Client: My target is alkylmercury lyase from Paenarthrobacter: MNAELLTIPGCPHAAPALELFSTALELEGIGVSVTVREISTEDQATAQSFRGSPTFTLNGADLFPSDADPAVTCRVYSTPDGLSGQPTLDTLRRNLQSRLPSANRSA

The starting design is an antibody Fv: VH: EVQLVESGGGLVQPGGSLRLSCAASGFTSDEDYMSWVRQAPGKGPEWVANIYSPGNLTHYVDSVKGRFTISRDNAKNSLYLQMNSLRAEDTAVYYCARLNFNLGVFEYWGQGTLVTVSS VL: DIQMTQSPSSLSASVGDRVTVTCRASEFLLFGVNWYQQKPGKAPKVLIYAASNLLSGVPSRFSGSGSGTDFTLTISSLQPEDFATYYCQQHYPHRWTFGQGTKLEIK

Predicted structure:
């Protein structure tokens, strides 16, 4: 199981996003460390299907699927409190749960 | 208005115990990190522990693991730090603080409470 | 653990001077540092996040720059209320590391 945080150089939300992802994984009982990968060229963005910083992936799949074209850019998430540079912890946890086999969800 | 008020500091001998409290008010979010950050005289701040609500997920700096326990009572909006097996190097002003999740900074701090560990 | 070393440890300057303080990390920091101001007898107050982003309400005379291992805080025209100790701080999940501080004295 592989958890990655994809970022661009200088992203102001990257550090809080790393905290958020690590916390979400811990709360869901997923015992992996987050690997940070920097995306700095348009070719890298295309190859990784990277739709902006930060991006949260589990086993290579974007936890927030998007129709946006891949690009080296900032990403905006919709939250109940408005637009943000990262998702809420609750939404991230739900999207993690949807990627797990049913046996890994709470009984 | 957001307020954090610490209490419970004092003078204690090495090997002793002390319980710190922090009363919190003015917050509206269901998701928060509450933390203890300490500052020894003449030194920079040092993060000690955090607790994430509602899941009671906790983390500690290595130097206090097994000796300190962070806890909270959400009904009272209160944060606690139980400090056992105190050492001279634990002498510091202890701050209650709240992390701003979006910015990754300790945005709100209390006034601090002094803990002195001395013979 | 990452060590944060600030320079100088203290400095004296006059009102109106341009002041620069530095922060060096023992390892490459992907996400930069935050900067805090602390006045005697008070808790720290955050000024800058992610190396260069001012928090709302922070005077525009404060600015931050740097990347990797070397970061600076600059006050473009020192005011009497800027007498304080300044700390840099880095963030890795569940770890927040502060520098030892730079004490700024106003003559």
């Amino acid at each position: 199981m592989n958890a990655e945080l994809l970022t661009i150089p200088g992203c102001p939300h990257a550090a809080p996003a790393l905290e958020l992802f690590s916390t979400a994984l811990e709360l869901e009982g997923i015992g992996v460390s987050v690997t940070v990968r920097e995306i700095s060229t348009e070719d890298q963005a295309t190859a990784q299907s990277f739709r902006g910083s930060p991006t949260f992936t589990l086993n290579g799949a974007d936890l927030f699927p998007s129709d946006a074209d891949p690009a080296v850019t900032c990403r905006v998430y919709s939250t109940p409190d408005g637009l943000s540079g990262q998702p809420t912890l609750d939404t991230l946890r739900r999207n993690l749960q949807s990627r797990l086999p049913s046996a890994n969800r709470s009984a | 208005e957001v307020q954090l008020v610490e209490s419970g500091g004092g003078l204690v001998q090495p090997g002793g115990s002390l319980r710190l409290s922090c009363a919190a008010s003015g917050f509206t979010s269901d998701e928060d990190y509450m933390s203890w950050v300490r500052q020894a005289p003449g030194k920079g701040p040092e993060w000690v522990a955090n607790i994430y609500s509602p899941g009671n997920l906790t983390h500690y700096v290595d130097s206090v693991k097994g000796r300190f326990t962070i806890s909270r009572d959400n009904a009272k909006n209160s944060l606690y730090l139980q400090m056992n097996s105190l050492r001279a190097e634990d002498t510091a002003v202890y701050y209650c603080a709240r992390l701003n999740f979006n910015l990754g900074v300790f945005e709100y701090w209390g006034q601090g409470t002094l803990v002195t560990v001395s013979s | 653990d990452i060590q944060m070393t600030q320079s100088p440890s203290s400095l004296s300057a006059s009102v109106g001077d341009r002041v620069t303080v530095t922060c060096r990390a023992s390892e490459f920091l992907l996400f930069g540092v935050n900067w805090y101001q602390q006045k005697p007898g008070k808790a720290p107050k955050v000024l800058i996040y992610a190396a260069s982003n001012l928090l709302s309400g922070v005077p525009s005379r404060f600015s931050g720059s740097g990347s990797g291992t070397d970061f600076t805080l600059t006050i473009s025209s020192l005011q009497p209320e800027d007498f304080a100790t300044y700390y840099c701080q880095q963030h890795y999940p569940h770890r927040w590391t502060f520098g030892q501080g730079t004490k700024l004295e106003i003559k």

How does it sit on the target?

Consultant: With each chain numbered sequentially, VH Tyr33 and VL His91, His94 and Trp96 meet Glu19 on a target helix. VL Phe31 lies against target Ala14, Ala15, Leu18 and Val36, while VH Leu57 covers target Glu26 and Leu27. All structures and outcomes here are computed rather than measured, with each effect judged by comparing predicted interfaces. Each round mutates the template, meaning the best design so far.

Client: What comes of VH phenylalanine 101 to methionine? Its backbone hydrogen-bonds to target Gln86.

Consultant: Predicted affinity is higher, so this becomes the template. Met101 keeps that bond, and VH Tyr52 gains contact with target Thr23. A flexible side chain may let the loops settle better.

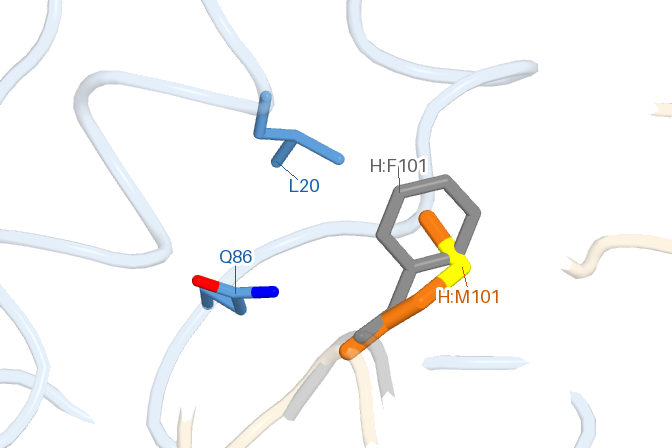
VH phenylalanine 101 to methionine near target Leu20 and Gln86, with the old side chain gray, the new orange and the target's residues blue. Each close-up shows one of several predicted models, with close polar atoms joined by dashes; the discussion ignores those that don't recur across predictions.

Client: And VL proline 93 to glycine? The proline rests on target Leu18 and Ser22.

Consultant: It underperforms the template in silico by a wide margin. No reliable pose emerges, so I can only infer that this version of the loop needs proline's stiffness.

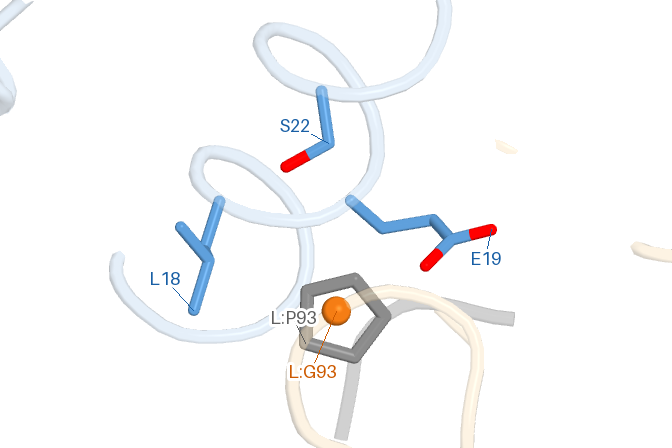
VL proline 93 to glycine, with target Leu18, Glu19 and Ser22.

Client: What about VL phenylalanine 31 to tyrosine, where the ring meets target Ala14, Ala15, Leu18 and Val36?

Consultant: Predicted affinity is lower. Tyrosine loses Val36 and keeps the rest, suggesting that its hydroxyl suits this nonpolar patch poorly.

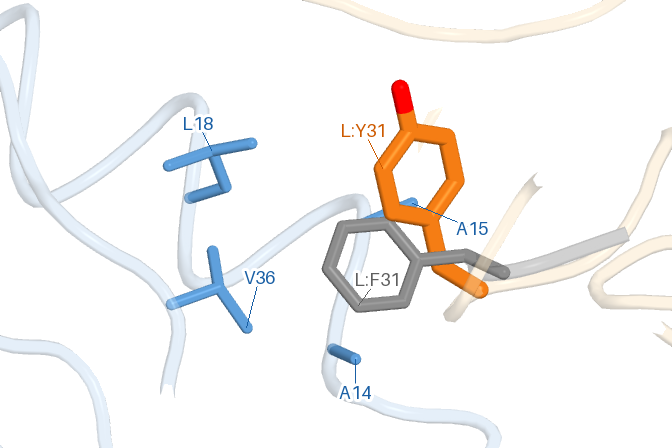
VL phenylalanine 31 to tyrosine, with target Ala14, Ala15, Leu18 and Val36.

Client: Next is VH asparagine 50 to glycine, at a position without consistent target contact.

Consultant: Predicted affinity is far lower, and the binder cannot be placed with confidence. Target contacts don't explain this; the asparagine may support neighbouring binder residues.

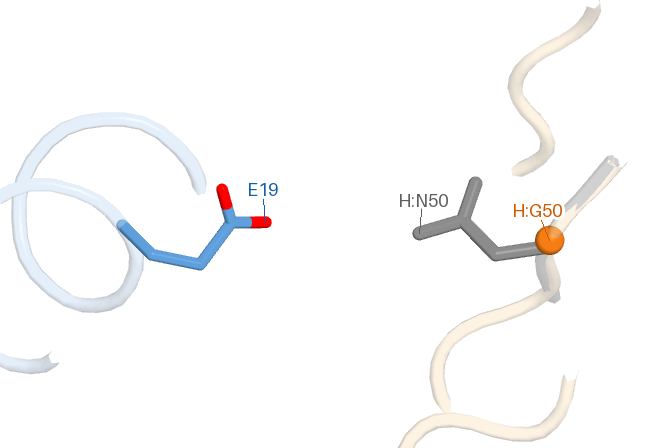
VH asparagine 50 to glycine, overlaid on the template's pose beside target Glu19.

Client: How does VH methionine 101 to isoleucine fare, given the backbone bond to target Gln86?

Consultant: It underperforms heavily in silico, with no dependable pose. Unlike methionine and phenylalanine, isoleucine branches right beside the backbone, which may distort the loop.

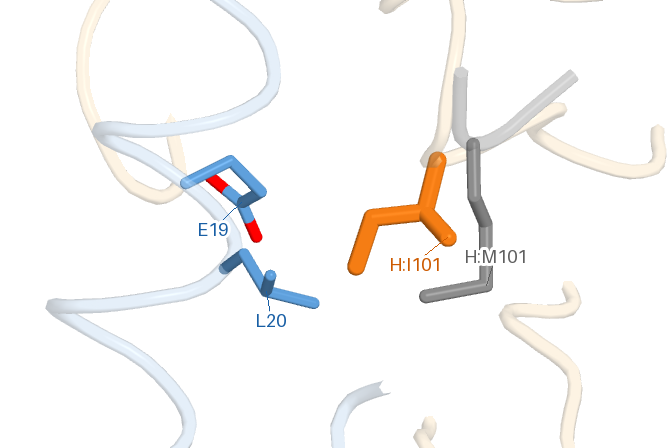
VH methionine 101 to isoleucine, with target Glu19 and Leu20.

Client: This round combines VH tyrosine 33 to leucine, VH leucine 57 to glutamate and VH leucine 103 to isoleucine. Tyr33 hydrogen-bonds to target Glu19 and Thr23, Leu57 lies on target Glu26 and Leu27, and Leu103 grazes target Pro16.

Consultant: Together they give much lower predicted affinity and an uncertain pose. A new glutamate beside target Glu26 could be repelled, but no single mutation can be blamed.

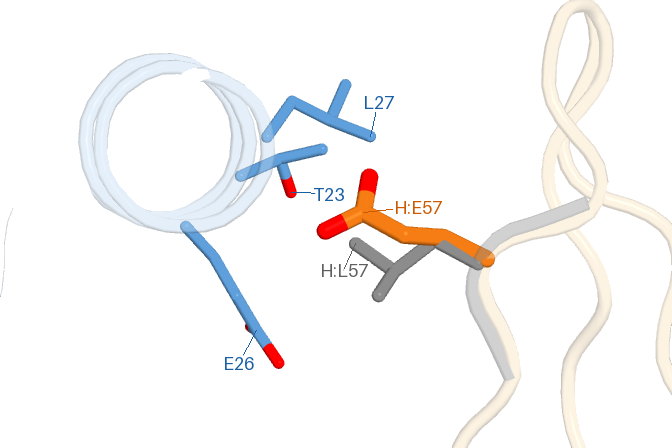
VH leucine 57 to glutamate, overlaid on the template's pose with target Thr23, Glu26 and Leu27.

Client: Another combines VH tyrosine 33 to alanine, VH leucine 99 to tyrosine and VL tryptophan 96 to arginine. Tyr33 bonds to target Glu19 and Thr23, Leu99 has no regular target partner, and Trp96 leans on Glu19.

Consultant: The combination outperforms the template in silico, and all three carry forward. VH Ala33 makes no stable contact, but target Glu19 gains a salt bridge from VL Arg96 and hydrogen bonds from VH Tyr99 and Tyr52. VH Leu57 also reaches target Thr23. In exchange, VH Tyr52 leaves target Leu27 and Leu89, and VL His91 loses its bond to Glu19. A positive charge and hydroxyl donors probably suit that carboxylate, though the credit belongs to the set.

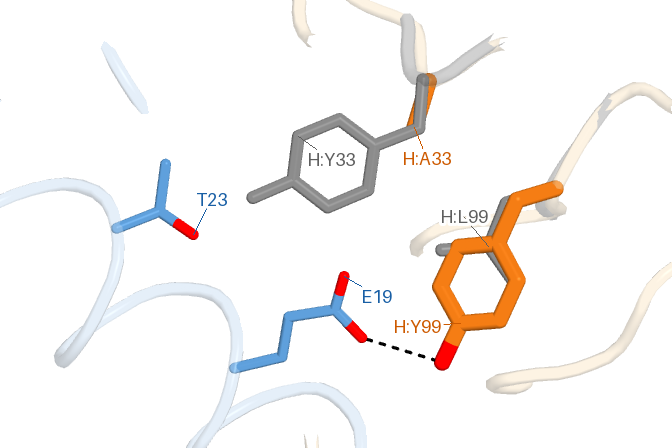
VH tyrosine 33 to alanine and VH leucine 99 to tyrosine, with target Glu19 and Thr23.

Client: What of VL alanine 50 to valine? The alanine sits against target Pro12.

Consultant: Predicted affinity is much lower. Valine still touches Pro12, so the contacts offer no clear cause; its branched shape may fit awkwardly.

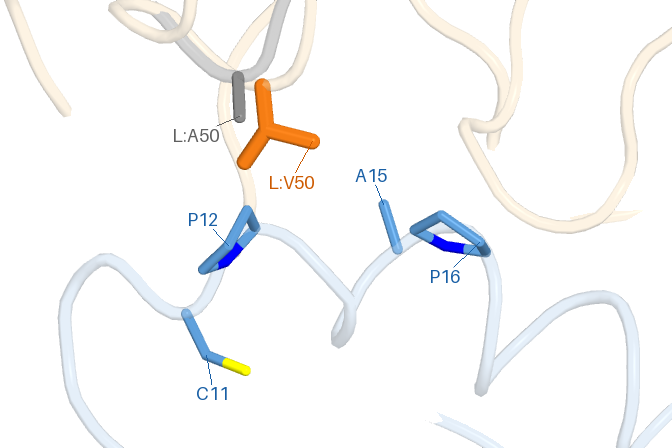
VL alanine 50 to valine, with target Cys11, Pro12, Ala15 and Pro16.

Client: And VH asparagine 102 to arginine, where asparagine hydrogen-bonds to target Gln86?

Consultant: Predicted affinity is essentially unchanged, and the template keeps asparagine. Arginine only brushes target His13, Pro16, Thr79, Asp81, Ser84 and Gln86. Those light contacts may offset the lost bond, or the bond may matter little.

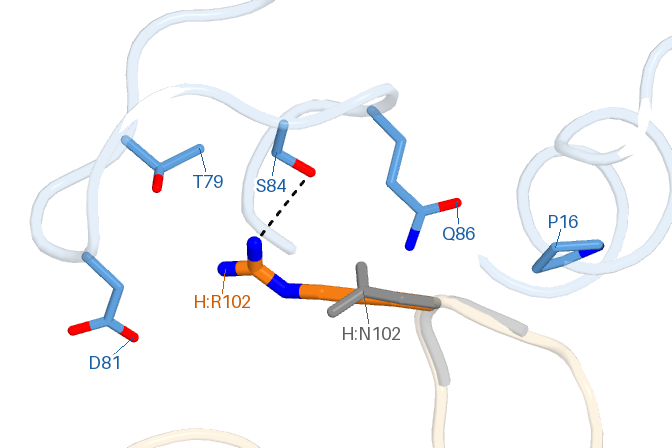
VH asparagine 102 to arginine, with target Pro16, Thr79, Asp81, Ser84 and Gln86.

Client: Next is VH glycine 55 to isoleucine. The glycine just reaches target Leu27.

Consultant: In silico it underperforms badly, without a trustworthy pose. The loop may need a backbone shape that glycine adopts easily, or lack room for a side chain.

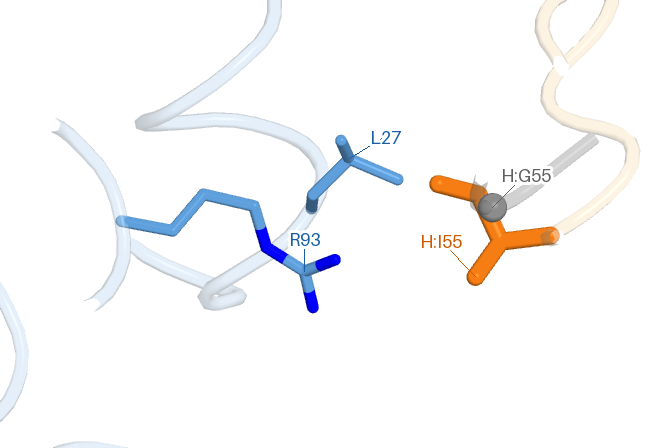
VH glycine 55 to isoleucine, with target Leu27 and Arg93.

Client: How about VL phenylalanine 31 to methionine, on the patch of target Ala14, Ala15, Leu18 and Val36?

Consultant: It underperforms in silico, although methionine touches the same residues. Taken with the tyrosine result, this suggests a preference for a flat, wholly nonpolar ring.

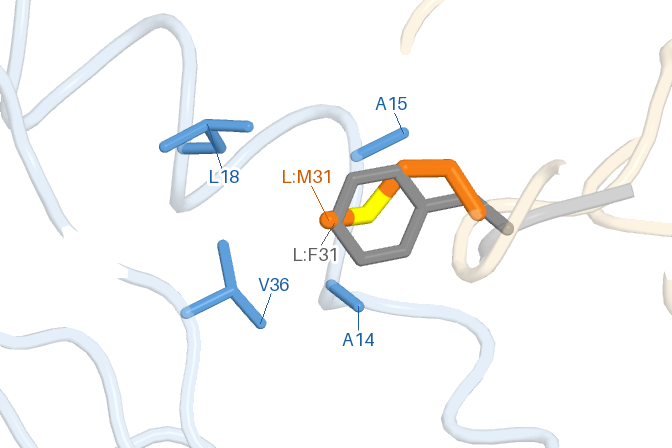
VL phenylalanine 31 to methionine, with target Ala14, Ala15, Leu18 and Val36.

Client: And VH asparagine 50 to tyrosine? In this template the asparagine grazes target Glu19.

Consultant: Predicted affinity is far lower. Tyrosine also only grazes Glu19, while VH Glu31 loses its packing against target Thr88. With glycine disfavoured earlier, the position may need a modest polar side chain to keep its neighbours arranged.

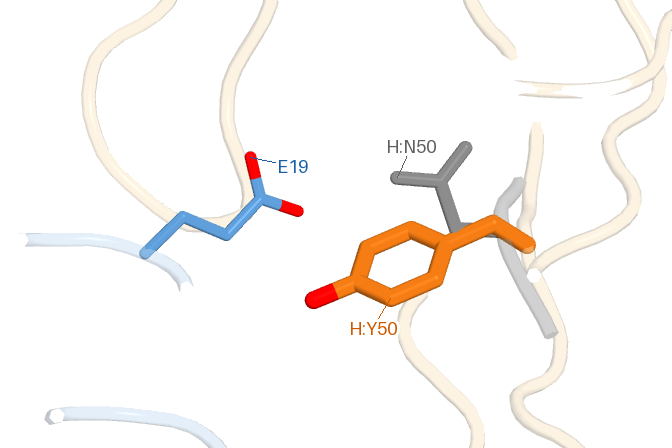
VH asparagine 50 to tyrosine, with target Glu19.

Client: Now come VH tyrosine 52 to leucine, VH leucine 103 to threonine and VL arginine 96 to glutamine. Tyr52 bonds to target Glu19 and touches Thr23, Leu103 skims target Pro16, and Arg96 forms the salt bridge to Glu19.

Consultant: This set greatly underperforms in silico, leaving the pose unresolved. Removing both a hydroxyl and a positive charge around Glu19 is a plausible cause, but the effects cannot be separated.

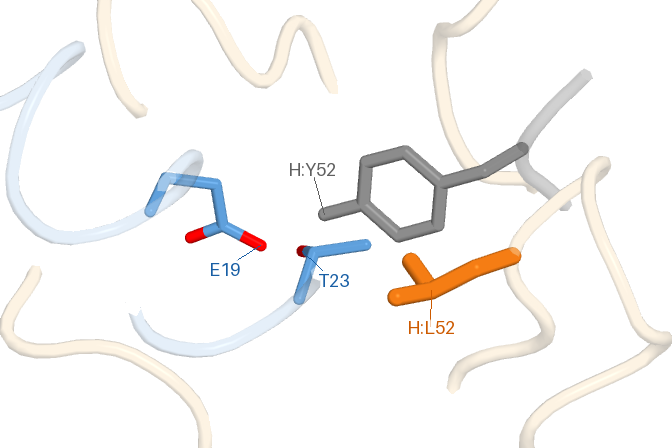
VH tyrosine 52 to leucine, with target Glu19 and Thr23.

Client: What does VL arginine 96 to tyrosine do alone, at that salt bridge to target Glu19?

Consultant: It leaves predicted affinity much lower. Tyrosine lies against Glu19 and hydrogen-bonds to it; VH Met101 gains target Leu20, and VH Leu57 loses target Thr23. A neutral donor apparently cannot replace the charge.

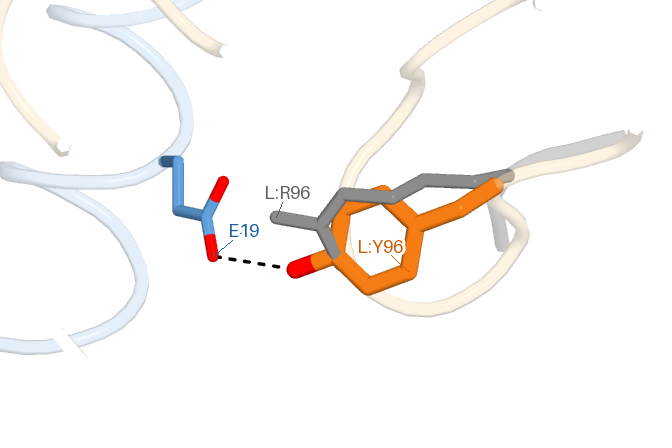
VL arginine 96 to tyrosine, with target Glu19.

Client: And VL alanine 50 to isoleucine, at the contact with target Pro12?

Consultant: Predicted affinity is lower, even though isoleucine keeps Pro12 and adds target Ala15. Both branched replacements trail alanine, but the smaller valine does worse, so size alone is no explanation.

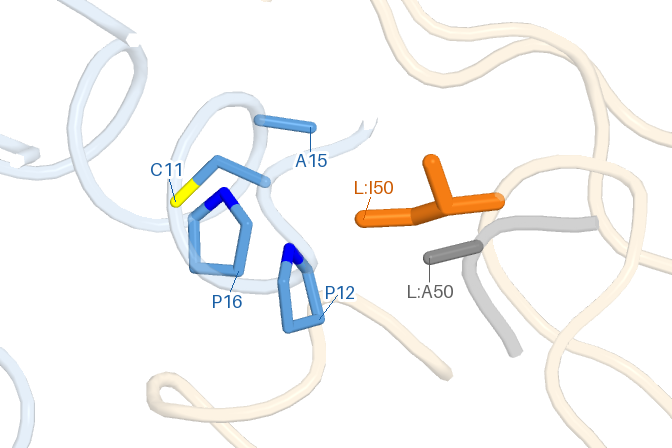
VL alanine 50 to isoleucine, with target Cys11, Pro12, Ala15 and Pro16.

Client: Next is VL proline 93 to glycine on the current template, where proline rests on target Leu18 and Glu19.

Consultant: Here it outperforms in silico and joins the template. Glycine hardly touches either residue, but VL His91 now packs against target Glu19 and regains its hydrogen bond, and VL His94 meets target Ser22. The same mutation was strongly disfavoured before VH Ala33, VH Tyr99 and VL Arg96 arrived, so flexibility seems to help only in those new surroundings.

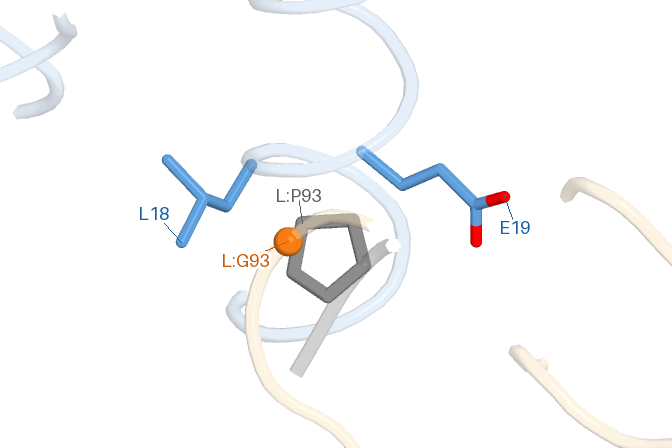
VL proline 93 to glycine, with target Leu18 and Glu19.

Client: What about VL tyrosine 92 to leucine? The ring lies on target Leu18.

Consultant: Predicted affinity is far lower. Leucine finds no lasting contact, VH Tyr52 and VL His91 lose their packing on target Glu19, and VL His94 leaves target Ser22. VH Glu31 also comes near the like-charged target Asp90. The ring probably steadies the wider interface.

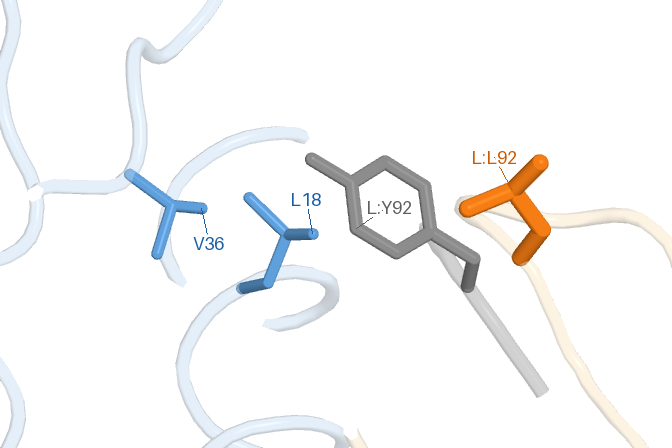
VL tyrosine 92 to leucine, with target Leu18 and Val36.

Client: This round combines, all in VL, histidine 91 to asparagine, glycine 93 to proline and arginine 96 to tryptophan. His91 touches target Ala15 and bonds to target Glu19, Gly93 skims target Leu18 and Glu19, and Arg96 pairs with Glu19.

Consultant: It underperforms sharply in silico, and no credible pose appears. Losing the histidine's bond and the salt bridge could explain that, though this round isolates neither.

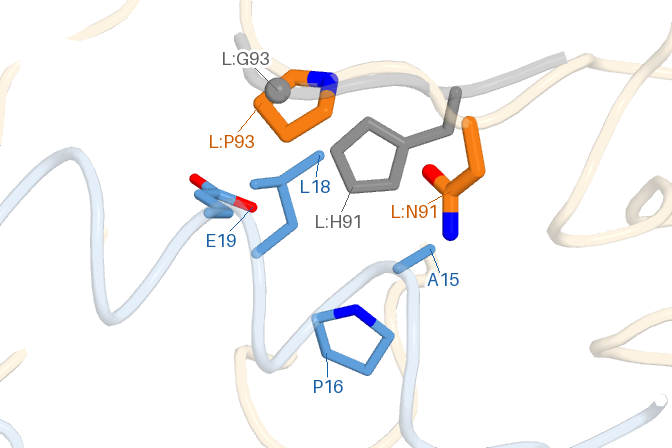
VL histidine 91 to asparagine and VL glycine 93 to proline, with target Ala15, Pro16, Leu18 and Glu19.

Client: Which design comes out best overall?

Consultant: The one carrying VH Ala33, Tyr99 and Met101 with VL Gly93 and Arg96. Its predicted affinity is far higher than the starting design's, and its interface is modelled with confidence.

Its sequence is: VH: EVQLVESGGGLVQPGGSLRLSCAASGFTSDEDAMSWVRQAPGKGPEWVANIYSPGNLTHYVDSVKGRFTISRDNAKNSLYLQMNSLRAEDTAVYYCARYNMNLGVFEYWGQGTLVTVSS VL: DIQMTQSPSSLSASVGDRVTVTCRASEFLLFGVNWYQQKPGKAPKVLIYAASNLLSGVPSRFSGSGSGTDFTLTISSLQPEDFATYYCQQHYGHRRTFGQGTKLEIK

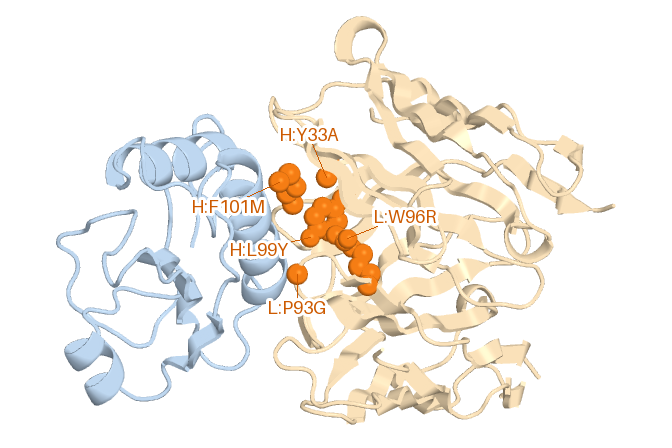
The final complex, with the target pale blue, the binder pale orange and side chains that differ from the start as orange spheres.

Client: So what does this target want from a binder?

Consultant: The predictions favour surrounding target Glu19 with a positive charge, VL Arg96, and hydrogen-bond donors, VH Tyr52, VH Tyr99 and VL His91. Around target Leu18 they favour aromatic rings, VL Phe31 and Tyr92, and against target Pro12 the small VL Ala50. Nonpolar VH Leu57 covers target Thr23, Glu26 and Leu27, while flexible methionine is the best residue tried at VH 101, whose backbone bonds to target Gln86.

They disfavour a neutral replacement for VL Arg96, and side chains that branch near the backbone at VL 50, VH 55 or VH 101. Acid beside target Glu26 is suspect, though never tested alone. They also favour keeping VH Asn50 and Gly55 despite their scant target contact, and using glycine at VL 93 only with the remodelled surroundings of Glu19.